The starting design is a 78-residue helical minibinder set against a DUF7479 domain-containing protein from Clostridium.

The target sequence is: MKVICEECKKDFQATNDMIKVNYLGSMKTEVTYNCPNCGQKFIVGVMSTKARKLKRAMEKLRIVIDEKLRKGYKECNEQKVVKDLGDQLLAEMNKYSRGDK

The binder starts as: QSVEERLREFFKSERGKVSKLMQEMFDDMEKTIDELSGKASEKEIRKALKRKLRYYAAMNINGEGAVIIVIYQIINSN

A model of the two together, with the target as the first chain:
Amino acid sequence: MKVICEECKKDFQATNDMIKVNYLGSMKTEVTYNCPNCGQKFIVGVMSTKARKLKRAMEKLRIVIDEKLRKGYKECNEQKVVKDLGDQLLAEMNKYSRGDK
Amino acid sequence: QSVEERLREFFKSERGKVSKLMQEMFDDMEKTIDELSGKASEKEIRKALKRKLRYYAAMNINGEGAVIIVIYQIINSN
């Protein structure tokens, strides 16, 4: 997939492995990519420790949900829990996503 | 071509090639665009889409980073 870097205006091929998770300190992780031409870092989002824990809980529940739905369940209680955790994750990430000052 | 048009074209092009999580993101972003189109400024729409992208980038357990990068670039383009 071809994109144009907003900083240097040169194009590059976006690849899946360009997304990095960088630890900023004990409590925060950033999700980034770098332009391969000029090196400019672009911050897609920031995750607190709470956000990372919410993400992991949701991942585990999605596996359980997928298994139950495959077995013929129309719905399951885990779907409601995942939705609630998702709302919490979105709120948590919005606390720390002022990187575009 | 507007950010909304560029995103819809990208979503249409990639929908059959991406995971269910990315398809959910495409649907969620199109719904956001539909709800805000004609009611909110371009800046407000971009801000709402950026918030959605942060969530899905955090949930990107399948490593579909290229999709995230393209959407980020479109939302933040001039």

Binder helix 3 lies against the target's helices, with Y55, A58 and M59 covering target residues that include M58, L89 and M93. Binder helix 4 rests on the target's strands, where I69 meets F12 and Y33, and Y72 meets F42 and V44. From helix 2, binder E24 forms a salt bridge with target R62. All structures and binding outcomes here are computational estimates, and none has been measured. Each design is compared with its parent, the best design up to that point.

We begin with V to T at position 67 and I to L at position 68, and the variant is predicted to bind less strongly than the parent. In helix 4, V67 packs against target M1 and I68 against target V44. The polar threonine only grazes M1, and leucine, branched differently from isoleucine, keeps no steady contact. Either loss could be responsible.

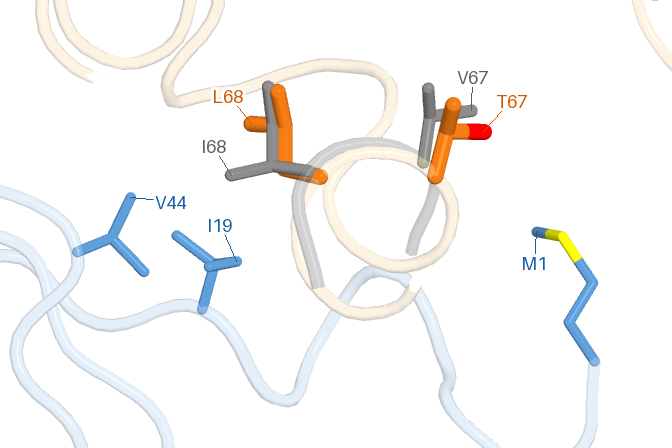
V to T at 67 and I to L at 68 near target M1, I19 and V44, with old side chains gray, new ones orange and target residues blue. Dashes in these pictures mark polar contacts in a single prediction; the text counts only contacts that most of the models share.

According to the structural model, R to Q at position 54 with M to L at position 59 increases binding. In helix 3, R54 lies against target G45 and S97. The shorter glutamine stays on G45 and hydrogen-bonds to the backbone of target V46, while leucine keeps methionine's contacts with target M58 and L89. The new bond or the less flexible leucine may help. Both mutations are carried forward.

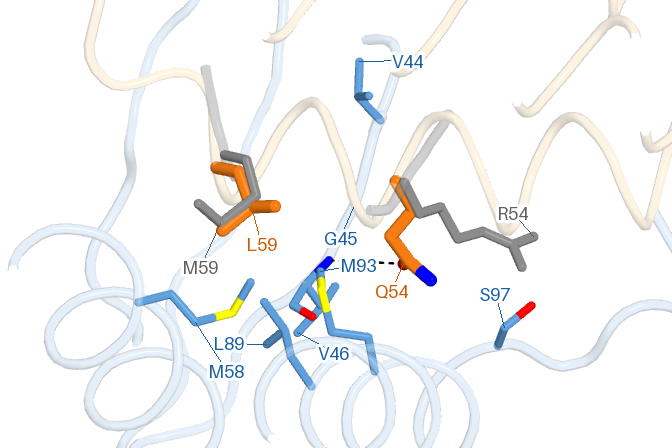
R to Q at 54 and M to L at 59, with target G45, V46, M58 and L89.

For V to T at position 70, the prediction is roughly unchanged affinity. Valine in helix 4 touches target M1 and V3, whereas the similarly shaped threonine keeps only V3. Binder Q73 gains a hydrogen bond to the backbone of target E6, perhaps offsetting that loss. The parent stays.

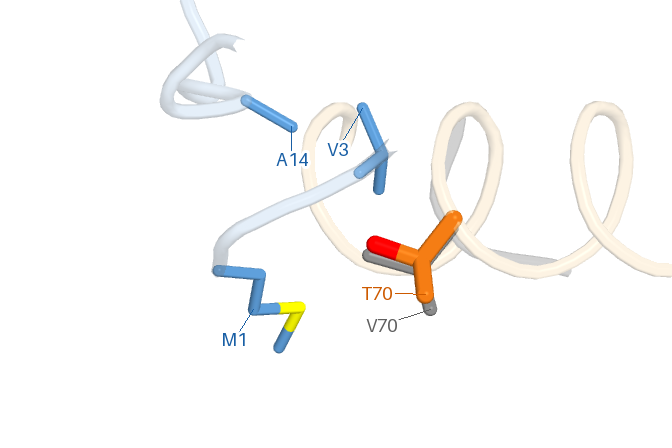
V to T at 70, beside target M1, V3 and A14.

The design with K to R at position 12 is about equal to the parent in predicted binding. Neither side chain at this helix 1 position makes steady contact with the target, and the charge is conserved. Binder I61 picks up target K55 elsewhere, to no evident benefit, and we keep the lysine.

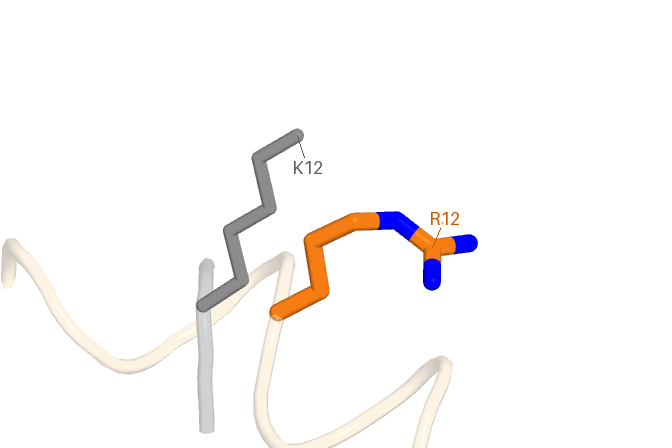
K to R at 12, with no target residue close enough to draw.

Next come Q to I at position 54 and I to W at position 69, and the result is a far looser binder in the model. Isoleucine at 54 touches target M93 but cannot make glutamine's hydrogen bond. I69 nestles among target F12, A14, M18, I19 and Y33, and tryptophan trades I19 for N34. Binder L53 and I68 both lose target V44, and Q73 loses its bond to target Y33. The large ring may be displacing helix 4, though the change at 54 could share the blame.

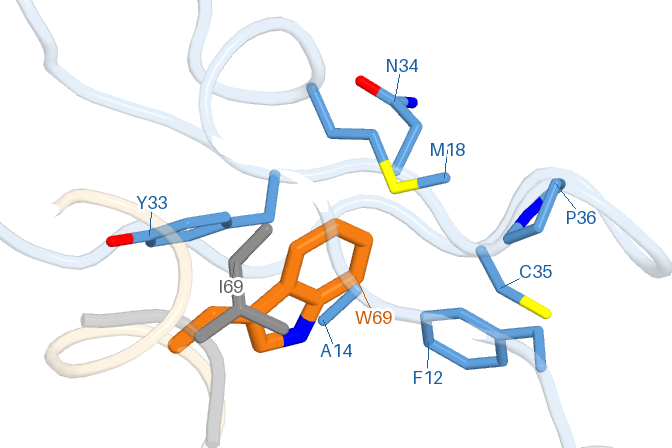
I to W at 69, among target F12, A14, M18, Y33 and N34.

After G to R at position 65, the binder is expected to hold the target more loosely. Arginine keeps glycine's backbone hydrogen bond to target N16 and adds packing against N16 and I19. New hydrogen bonds appear elsewhere, but binder L53 comes off target V44 and Q54 off target G45. A long side chain at the start of helix 4 may shift how the binder sits, so we retain glycine.

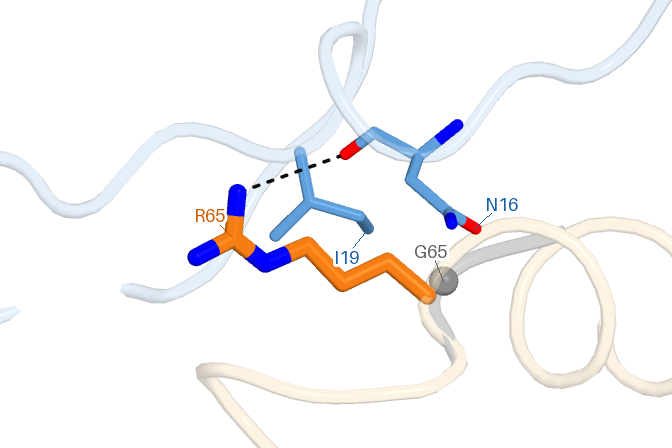
G to R at 65, next to target N16 and I19.

Now we assess K to L at position 47 with N to G at position 62, and this design is predicted to bind more strongly. The mutated sites explain little: leucine in helix 3 merely brushes target G99, where lysine packs, and loop position 62 has no steady contact either way. Elsewhere, binder Q54 leaves target G45 and hydrogen-bonds to N94, while binder Y72 and Q73 bond to the target backbone at I43 and E6. Glycine may let the loop settle differently, but neither mutation is tested alone. This becomes the parent.

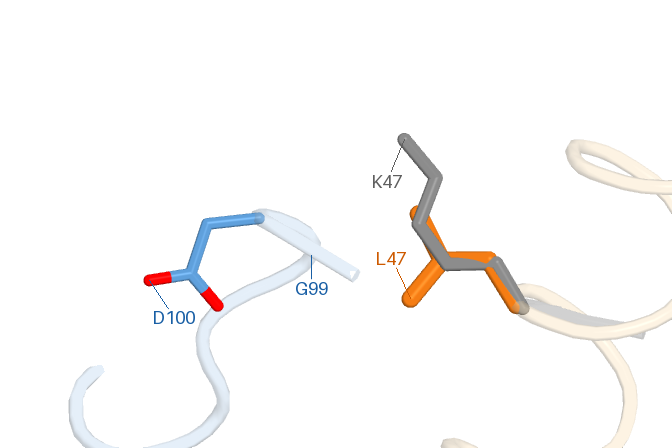
K to L at 47, near target G99 and D100.

In the structural model, Y to K at position 55 increases binding. Lysine touches the same target residues as tyrosine, G86, L89 and L90, presumably through the hydrocarbon part of its side chain. Meanwhile, binder L21 gains target R62, Q54 regains G45, and A57 reaches V44. A slimmer residue may allow helix 3 to sit closer. This single mutation is carried forward.

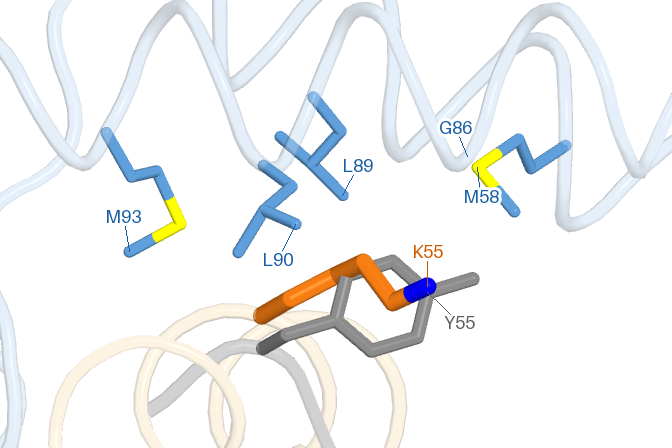
Y to K at 55, facing target G86, L89 and L90.

With R to Y at position 51, predicted affinity is about level with the parent's. Arginine in helix 3 rests on target N94, and tyrosine adds target S97, while binder K20 forms a salt bridge with target D66. These extra contacts bring no clear advantage, so arginine remains.

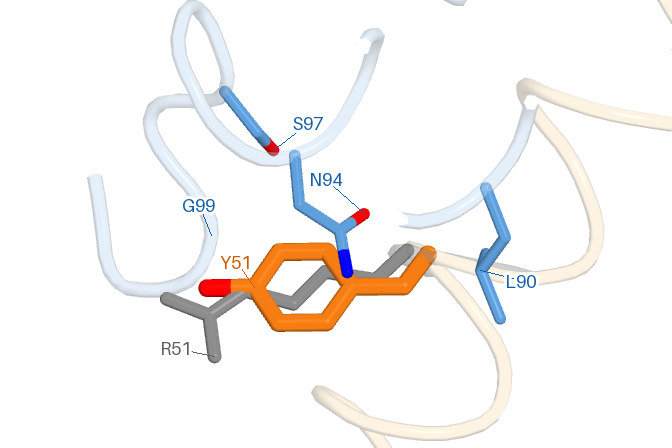
R to Y at 51, near target N94 and S97.

The design with L to F at position 53 and L to F at position 59 is a far weaker binder by prediction. F53 touches target V44 just as leucine does, and F59 adds target E59 to leucine's K55, M58 and L89. Although binder G63 gains a backbone bond to target N16, binder L21, Q54 and I61 lose target R62, M93 and V21 respectively. One or both rings probably wedge the surfaces apart.

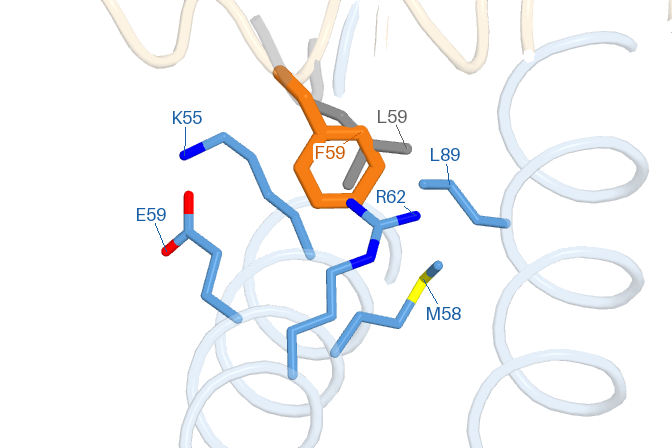
L to F at 59, among target K55, M58, E59, R62 and L89.

We turn to E to W at position 24 and G to T at position 63, which yield a looser binder in the calculation. Tryptophan gives up glutamate's salt bridge with target R62 and only skims target V82. In the loop, threonine makes a backbone hydrogen bond to target N16, which glycine hardly reaches. The lost charge pair is a plausible cause, though replacing a flexible glycine could also cost something.

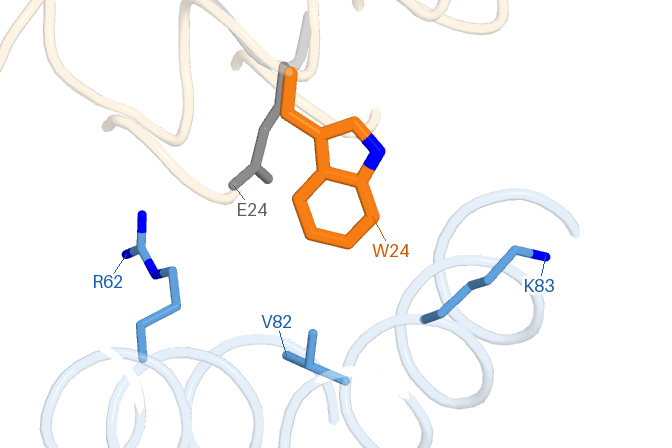
E to W at 24, with target R62, V82 and K83.

After K to Y at position 55 and L to M at position 59, the modelled hold on the target loosens. These mutations restore the starting residues. Tyrosine exchanges target L90 for M58, and methionine keeps M58 but loses target K55 and L89. The contacts of binder L21 with target R62, A57 with V44, and I61 with K55 also disappear. This agrees with the earlier preference for lysine, but does not isolate the value of leucine.

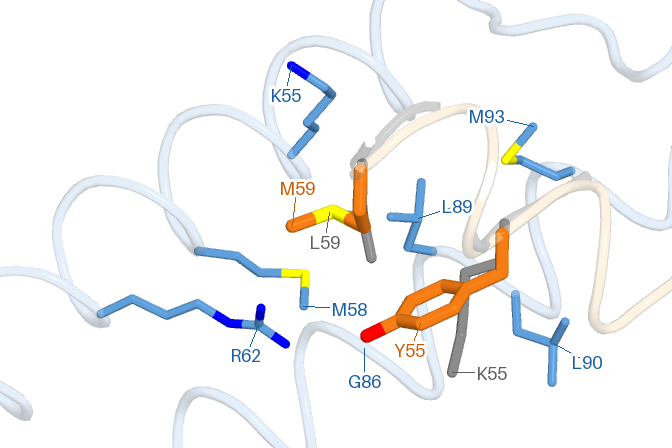
K to Y at 55 and L to M at 59, with target K55, M58, G86, L89 and L90.

The design carrying K to F at position 50 and K to Q at position 55 is predicted to bind about as strongly as the parent. Phenylalanine loses lysine's packing and hydrogen bond at target K101, and makes only glancing contacts. Glutamine keeps target L89 and L90 and bonds to the backbone of G86. Nearby, binder R51 and Q54 gain hydrogen bonds, while Y72 loses one and some packing goes. The changes may cancel, and the parent stands.

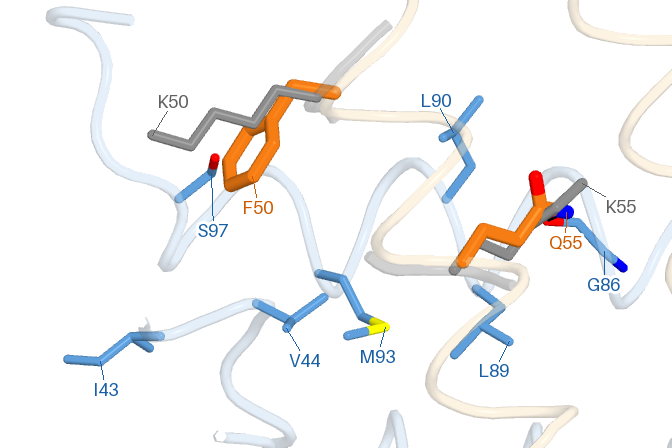
K to F at 50 and K to Q at 55, with target I43, V44, G86, L89 and L90.

According to the model, R to N at position 51 with Y to R at position 72 leaves binding essentially unaffected. Asparagine still touches target N94. Arginine preserves tyrosine's packing on target Y33, F42 and V44 and its bond to the I43 backbone, and adds a salt bridge with target E6. However, binder S77 and N78 let go of E6, which may explain the lack of gain. Neither mutation is kept.

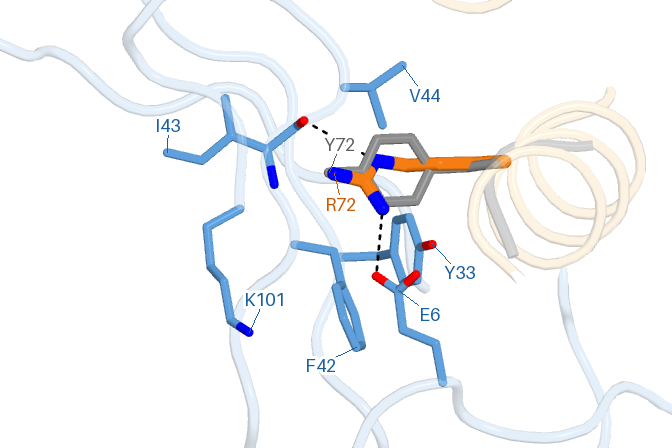
Y to R at 72, beside target E6, Y33, F42, I43 and V44.

For A to V at position 58 with L to F at position 59, the prediction is a loss of affinity. Valine adds target K55 to alanine's M47 and M93, and phenylalanine spreads onto target E59 and R62. Despite gains in the adjoining loop, binder E24 loses its salt bridge, A57 leaves target V44, and I61 leaves target K55. Added bulk in helix 3 again seems to disturb neighboring contacts.

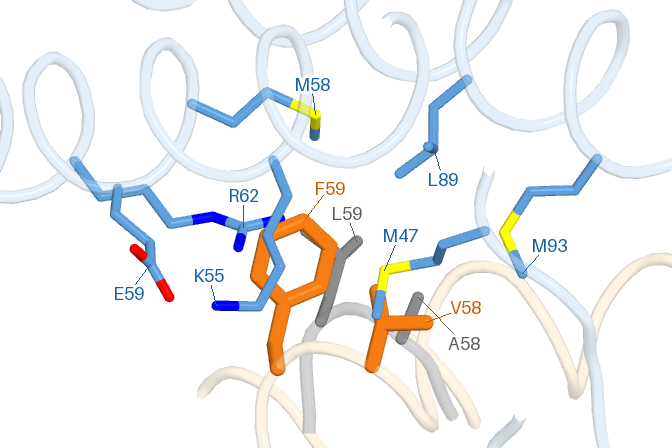
A to V at 58 and L to F at 59, with target M47, K55, E59, R62 and M93.

The variant with E to H at position 64 and N to D at position 78 shows no real difference in computed binding. Both residues at loop position 64 only graze target N16. At the binder's tail, aspartate keeps the backbone bond to target E6 and forms a salt bridge with target K9, but its negative charge also sits near E6. Attraction and repulsion may balance, and the parent is unchanged.

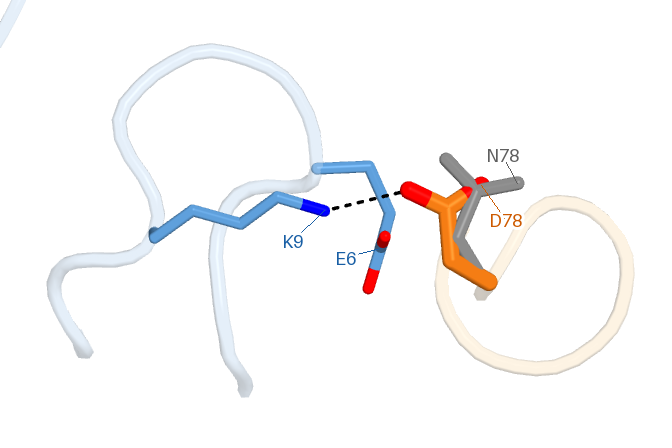
N to D at 78, near target E6 and K9.

With E to K at position 35, the model gives about as tight a binder as the parent. This helix 2 position has no steady target contact with either charge, which probably explains why the reversal matters so little. Glutamate stays.

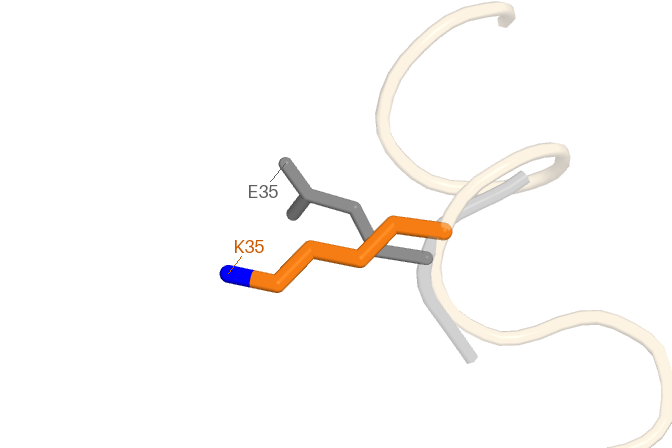
E to K at 35, with no target residue near enough to show.

The best design overall carries K to L at position 47, R to Q at 54, Y to K at 55, M to L at 59 and N to G at 62. It is predicted to bind far better than the starting design, with a confidently modelled interface.

Its sequence is: QSVEERLREFFKSERGKVSKLMQEMFDDMEKTIDELSGKASEKEIRLALKRKLQKYAALNIGGEGAVIIVIYQIINSN

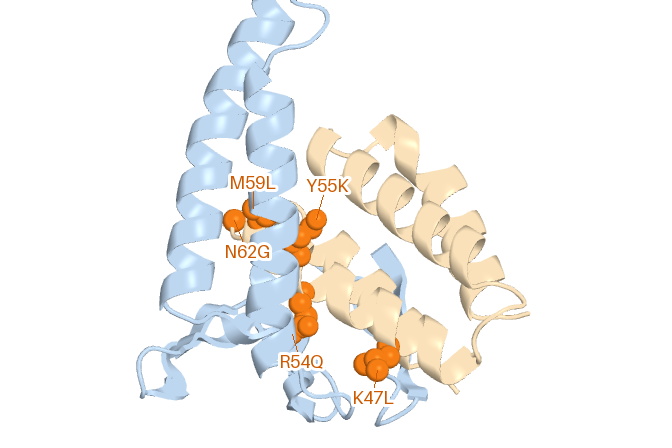
The final complex, with the target pale blue, the binder pale orange and the side chains that differ from the start as orange spheres.

So what does this target want? Along binder helix 3, the predictions favor a close fit without excess bulk: lysine over tyrosine at 55, lying along target L89 and L90, a small alanine at 58 against M47 and M93, and leucine at 59 against M58 and L89. Glutamine at 54 offers a hydrogen bond, ending up with target S97 as its partner.

Along helix 4, they favor glycine at 65 beside target N16, aliphatic residues at 67 to 69 against M1, V44 and the patch around F12 and Y33, and tyrosine or arginine at 72 reaching the I43 backbone. Binder E24 is best left paired with target R62.

The predictions argue against arginine at 65 and against large rings at 53, 59 and 69, although those rings are only tried in paired mutations. Here, an added contact is expected to be worth little if it costs the packing around it.